# Designing a minibinder against a YlxP-like protein

The target was a YlxP-like protein from Lysinibacillus, and the sequence used may represent just one domain of it.

Target sequence: MIVYAEVEFIIQTAHSLKEKRAVLQRMITRTKQKFNVSIAEIDHQNVWQRTKLALVAVSSSKDAAEREINHALHYLQSNPSWEQLNVWRDYL

The starting minibinder, 89 residues long: NPLAGLSPAEKKRVRRGRIIPILMSHARELAQQMDNDPDPPDATFERALRQLEGAIELIREERGEGAEELAESLALYERVAARYRRKRQ

A model of the two together, with the target as the first chain:
């Protein structure tokens, strides 16, 4: 079972690509370490104050994959450096 | 944005095409971590194999049995699985 999510954030505090990438890289690395998910930036790579992330969880159990995705999304939302705009899920 | 005007089936296909490289990139990263670790945890092996199983399934469905990406994913899967079997002996 594969659970997929896309989430968009605005990083209002970022005043350069360097600042954005520092926040983004830290959060991606921590998310992969804390949860059983794969994660990558899929849009807005050259935009200072926006990012779109994709998350993937693979498990024999749909509930386990969904739980990992939900925990990862909750963790990402907890970051005070950005504001969530949109989230979308798909189940494979 | 690029998904506007696409059918639900077309949107699902586009998203599956995004998932494949994400899983493969993470699986390669885990394999590299294992290459640098003389005794990786069981969880690292299991995670890499799970990522690769997901990628293989999607590659077959979306790109077909002859896809070059399938050959790469199967080779990486067997390499990780063979090392994991030896660790567990």

The site lay mostly on the target's strands, where I2, Y4, A40, I42, A54, V56, V58 and W88 offered a largely hydrophobic surface, joined by the terminal L92. Its polar features included E6, S38, the helix residue K32 and the loop around N36. The binder faced this site with its first two helices. All structures and binding effects here were predicted by evaluating computer models of the interface, and none was measured. Each variant carried mutations in the best binder so far, called the template.

1. Changing P to K at position 2 and R to W at position 18 was predicted to impair binding. In the binder's first helix, R18 had formed a salt bridge with target E6, whereas the tryptophan only grazed target Y4 and E6. A charge pair had apparently been traded for very little packing. Neither residue at loop position 2 made a lasting contact.

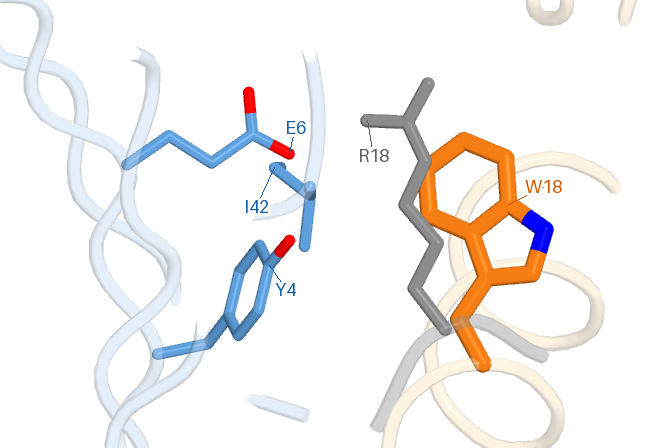
R to W at position 18 is shown with the old side chain in gray, the new one in orange, and target Y4, E6 and I42 in blue. The close-ups each come from a single predicted structure, whose polar contacts are dashed; the text follows the consensus of the predictions, so the two can differ.

2. A variant combining P to K at position 2, R to W at position 18 and V to I at position 80 ranked worse than the template. Here W18 lay against target I42, which seemingly did not repay the lost salt bridge. Position 2 and position 80, in the third helix, had no persistent target partners.

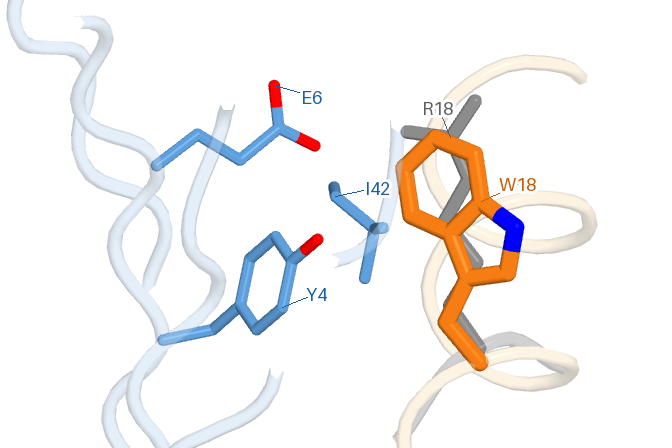
R to W at position 18, beside target Y4, E6 and I42.

3. Together, R to E at position 15, R to A at position 16 and G to L at position 54 were predicted to destabilize the complex. R15 had rested on target Y4 and W88, and R16 on target L92. The alanine lost contact, and the glutamate sat near target D90, probably causing repulsion. In the second helix, L54 gained packing against target I2 and V58, but binder L23 lost its own contact with V58.

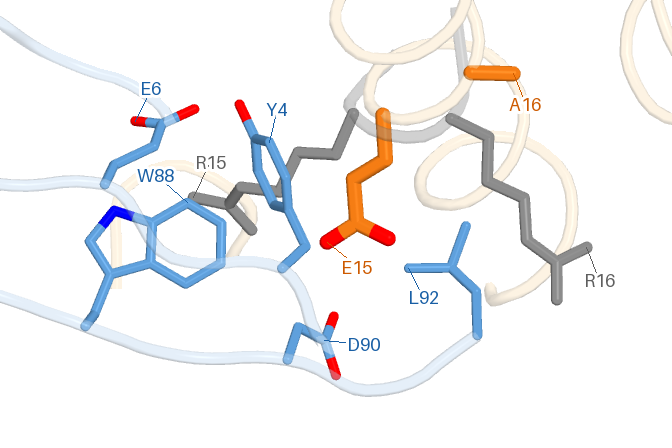
R to E at position 15 and R to A at position 16, with target Y4, W88, D90 and L92.

4. With R to E at position 15, L to A at position 23 and E to Q at position 29, the binder ranked far worse. It could not be placed reliably, so only the old contacts offered clues. Alanine would shorten the reach of position 23 toward target V56 and V58, and neutral glutamine could not preserve the salt bridge from E29 to target K32.

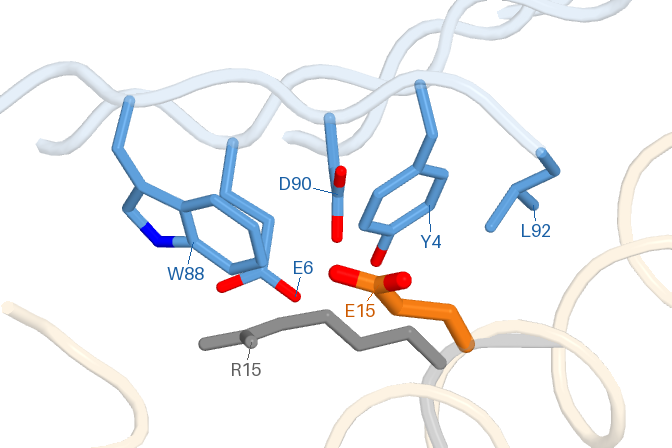
R to E at position 15, near target Y4, E6, W88 and D90.

5. Mutating R to Q at position 15 and I to R at position 22 was predicted to impair binding severely, and no convincing arrangement emerged. I22 had nestled against target S38, A40 and V56. These small, uncharged residues seemed a poor home for arginine, although the change at position 15 may have contributed.

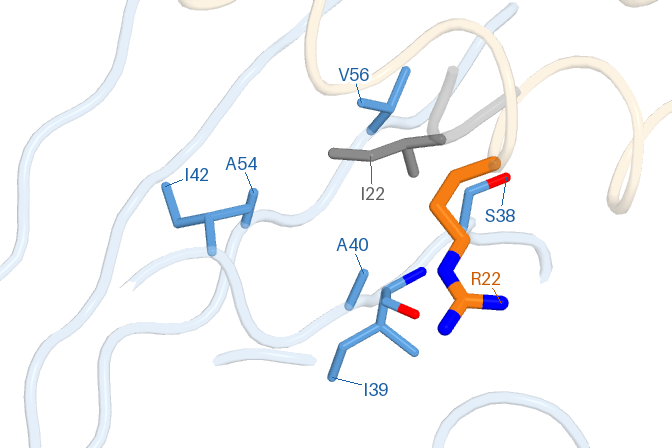
I to R at position 22, among target S38, A40, A54 and V56.

6. The pairing of R to D at position 15 with R to V at position 16 ranked about level with the template, which was retained. Both positions let go of the target, but binder K12 met target W88, binder V14 met target Y4, and binder R13 formed a salt bridge with target D90. These neighbours probably compensated for the missing arginines.

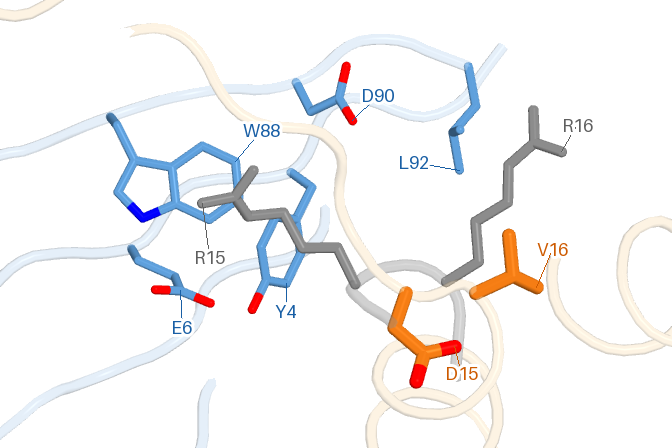
R to D at position 15 and R to V at position 16, with target Y4, W88, D90 and L92.

7. For R to F at position 18 with H to T at position 26, the prediction was a greatly destabilized complex. Phenylalanine gave up the salt bridge to target E6 and only brushed target Y4. Threonine kept the hydrogen bond to target S38 but lacked histidine's packing against it and target K32, suggesting that the ring's bulk mattered. Binder R47 also lost its hydrogen bonds to the target backbone at K32 and F35.

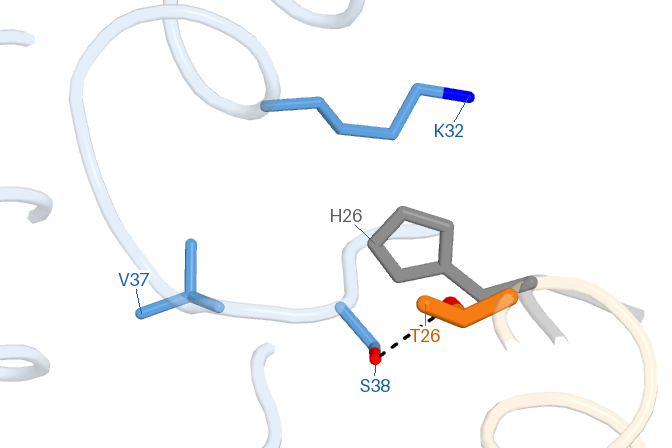
H to T at position 26, next to target K32, V37 and S38.

8. The variant carrying R to E at position 18, I to Y at position 19 and R to T at position 50 ranked far worse. E18 put a negative charge beside target E6, probably turning attraction into repulsion. Y19 hydrogen-bonded to that same E6 and reached target A54, but lost target L92, while binder I22, L23 and H26 each shed an old packing contact. T50 still touched target V58.

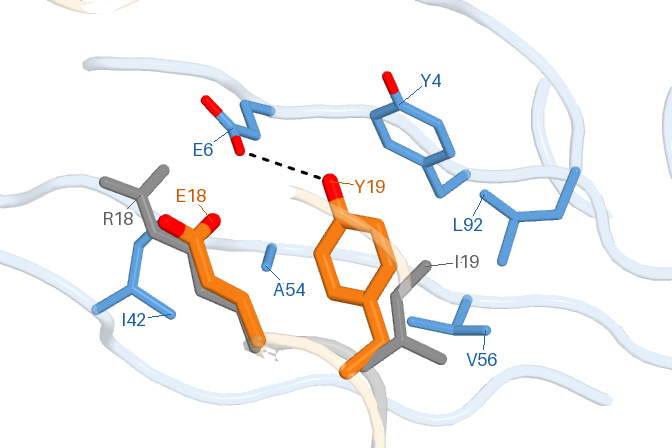
I to Y at position 19 and R to E at position 18, with target Y4, E6, A54 and V56.

9. Introducing I to K at position 22, L to F at position 23 and L to D at position 58 was predicted to destabilize the complex greatly, leaving its geometry uncertain. Charges had replaced hydrophobic side chains that covered target A40 and V56 (from position 22) and target I2 (from position 58). Burying them would probably be costly, and phenylalanine may have added crowding.

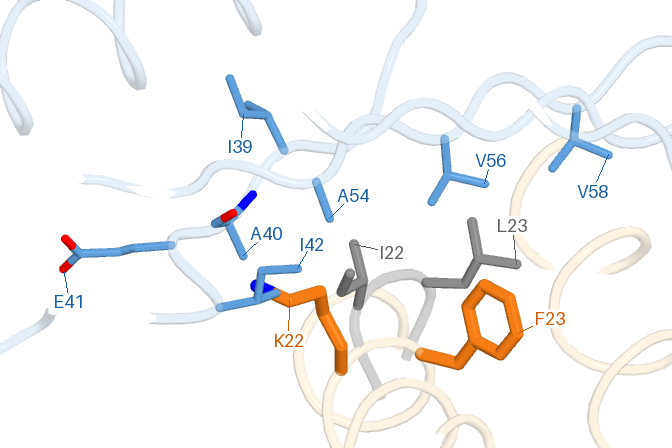
I to K at position 22 and L to F at position 23, superimposed on the template's pose, with target A40, V56 and V58.

10. The mutations L to I at position 23 and R to D at position 47 ranked far worse and gave no dependable model. R47 had hydrogen-bonded to target N36 and the backbone of target K32 and F35. Aspartate is much shorter and cannot donate such bonds to backbone carbonyls. Isoleucine's different branching may also have fitted target V56 and V58 poorly.

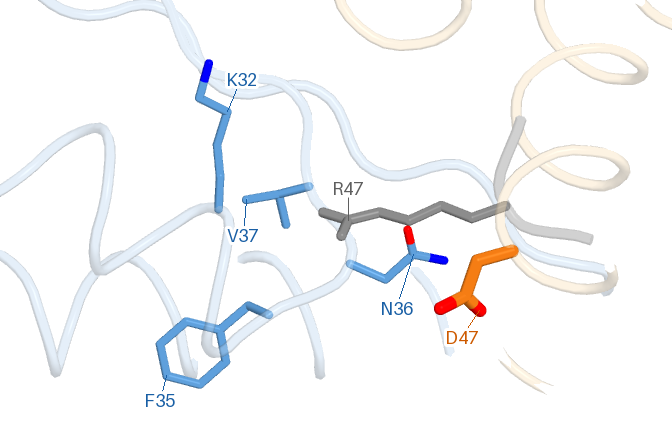
R to D at position 47, by target K32, F35, N36 and V37.

11. Changing I to S at position 22 and Q to H at position 51 was predicted to impair binding sharply. Serine only skimmed target S38 and A40 and no longer reached target V56, while position 51 stayed peripheral. Lost hydrophobic packing seemed the likeliest cause, though binder R47 also lost its hydrogen bond to target N36, and binder R50 its contact with target V58.

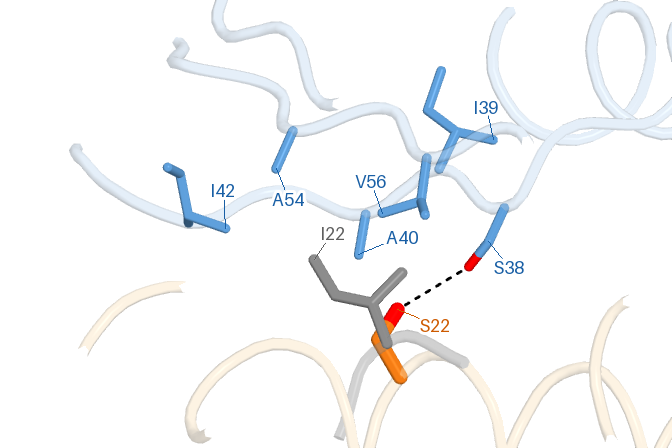
I to S at position 22, with target S38, A40 and V56.

12. The combination of P to K at position 2, R to W at position 18 and I to M at position 19 was predicted to improve binding and became the template. Methionine kept isoleucine's contacts with target Y4, V56 and L92 and extended to target I2. W18 lay against target I42, K2 hydrogen-bonded to that residue's backbone, and binder I22 gained target I39. Only M19 distinguished this from the first variant, so it made the difference in this background, perhaps because its flexible, unbranched chain let the helix settle better.

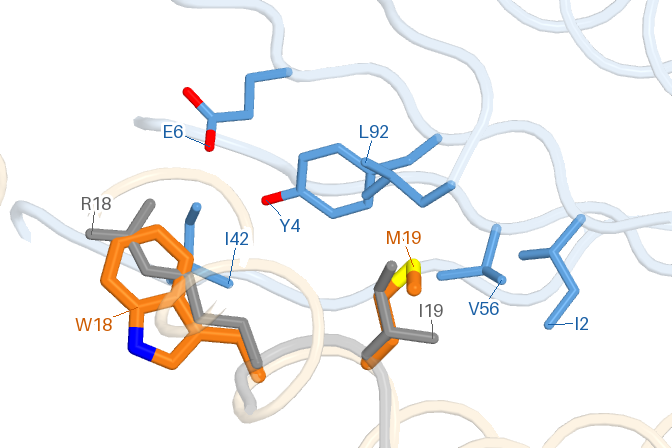
I to M at position 19 and R to W at position 18, with target I2, Y4, I42, V56 and L92.

13. A variant with K to I at position 2, R to D at position 15 and E to F at position 29 ranked far worse than the new template. The binder shifted, losing the hydrogen bond from K2 and all the contacts of R15, which now included a salt bridge to target E6. F29 leaned on target T29, K32 and Q33 but offered no charge. D15 had been tolerated earlier, possibly because R18 was then present to pair with target E6.

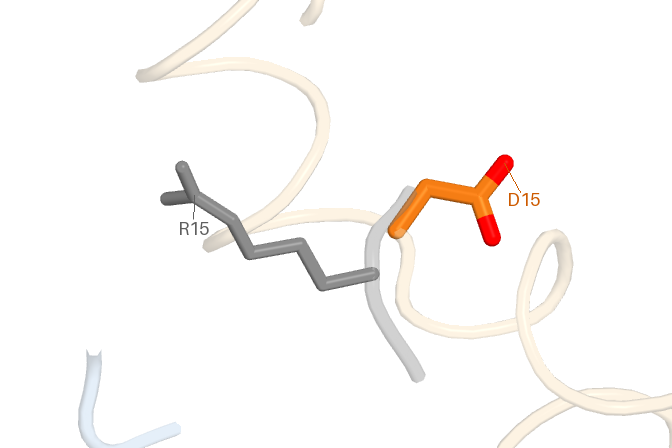
R to D at position 15, with the old binder superimposed on the new pose and no target residue near enough to draw.

14. Substituting L to S at position 3, E to Y at position 29 and R to M at position 50 was predicted to destabilize the complex severely. No trustworthy placement was found. L3 had hardly met the target, so the likelier costs were losing the salt bridge to target K32 or disturbing the packing of position 50 against target V58 and S59.

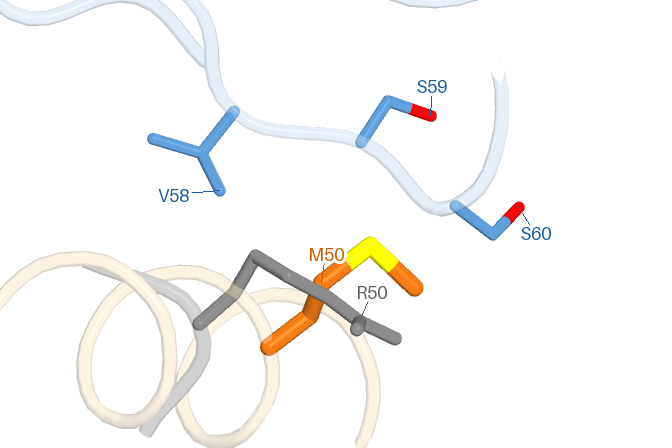
R to M at position 50, alongside target V58, S59 and S60.

15. With W to A at position 18 and M to I at position 19, predicted binding was greatly impaired. Alanine could not reach target I42, and isoleucine fell short of target I2. Binder K2 also lost its backbone hydrogen bond, and binder I22 its contact with target I39, suggesting that these interactions depended on one another.

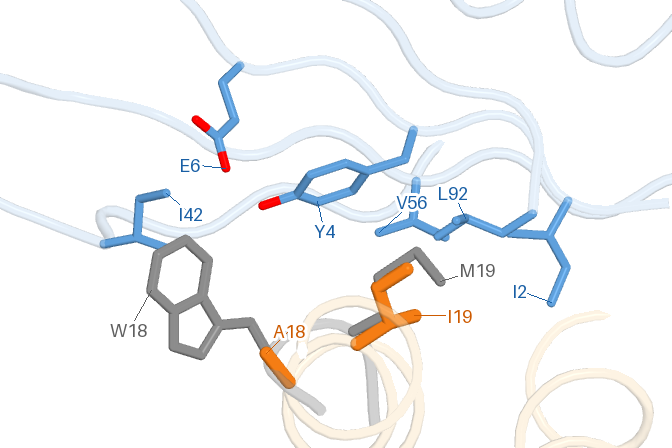
M to I at position 19 and W to A at position 18, with target I2, Y4, I42 and V56.

16. The set of R to L at position 15, L to I at position 23 and E to R at position 29 ranked far worse, with the binder's placement unresolved. Leucine could not pair with target E6, and arginine would bring a like charge toward target K32. Either, or the reshaped side chain at position 23, could have been responsible.

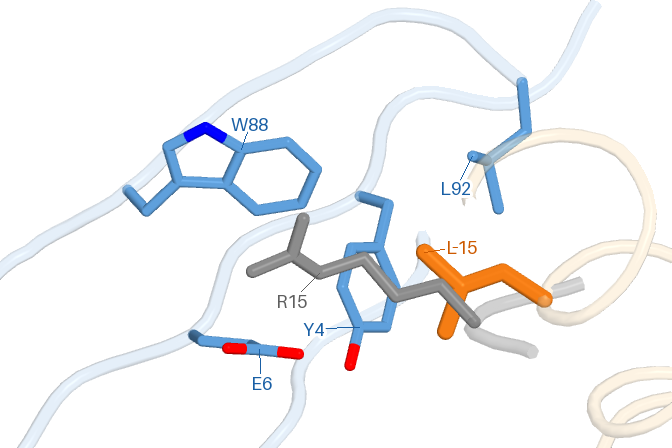
R to L at position 15, near target Y4, E6, W88 and L92.

17. Mutating P to T at position 21 and R to D at position 50 was predicted to stabilize the complex, and both changes were carried forward. The contacts did not clearly explain why. T21 had no regular target partner, and D50 only grazed target V58. Binder I22 gained target A54, while M19 lost target I2. Removing a proline from the first helix may have relaxed it, but neither mutation was tried alone.

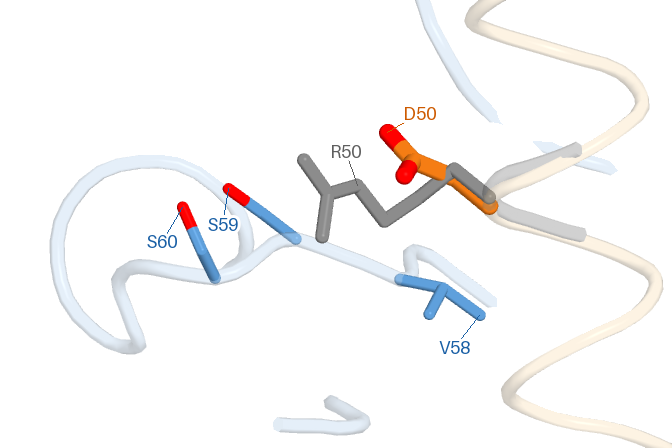
R to D at position 50, alongside target V58, S59 and S60.

18. Changing M to L at position 19 and E to R at position 29 was predicted to impair binding heavily and yielded no credible arrangement. Branched leucine may have fitted target Y4, V56 and L92 less well than methionine, and the charge reversal removed the binder's acidic partner for target K32.

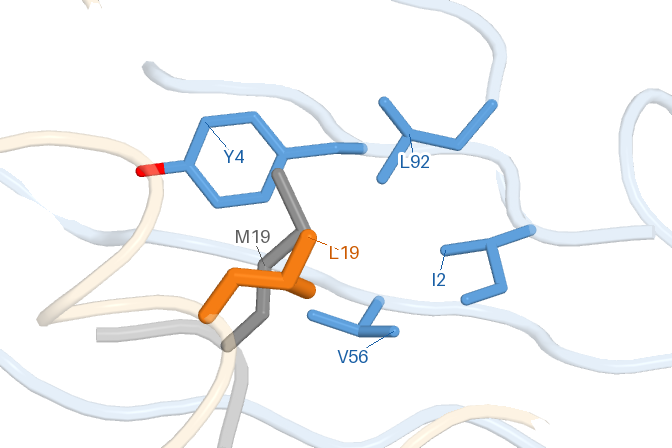
M to L at position 19, among target I2, Y4, V56 and L92.

The best design was variant 17, which ranked far better than the start and had a confidently predicted interface. It carried K2, W18, M19, T21 and D50.

Final sequence: NKLAGLSPAEKKRVRRGWMITILMSHARELAQQMDNDPDPPDATFERALDQLEGAIELIREERGEGAEELAESLALYERVAARYRRKRQ

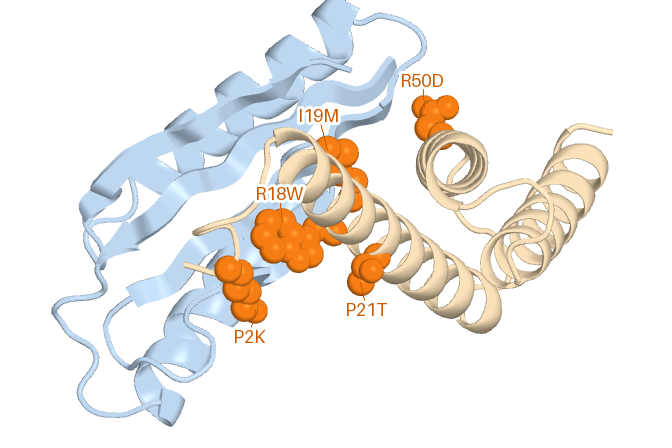
The whole final complex, with the target in pale blue, the binder in pale orange and side chains that differ from the start as orange spheres.

Against this target, the predictions favored a hydrophobic helix face laid across the strands. Binder M19 covered target Y4, V56 and L92, binder I22 fitted around target A40, A54 and V56, and binder L23 met target V56 and V58. Binder L58 covered target I2. W18 supplied an aromatic surface for target I42, but replacing R18 with it paid off only alongside M19.

Around that core, the predictions favored complementary polar side chains. Binder R15 paired with target E6 while resting on target Y4 and W88, and acidic E29 paired with target K32. H26 offered target S38 both a ring and a hydrogen bond. Long hydrogen-bond donors served the edges, with R47 reaching target N36 and the nearby backbone, and K2 reaching target Q45 and the I42 backbone.

The predictions disfavored charged or small polar residues at binder position 22, and acidic side chains held close to target E6 or D90. Every variant that replaced binder L23, H26, E29 or R47 also ranked far worse, though always alongside other mutations, so their individual contributions remained an inference.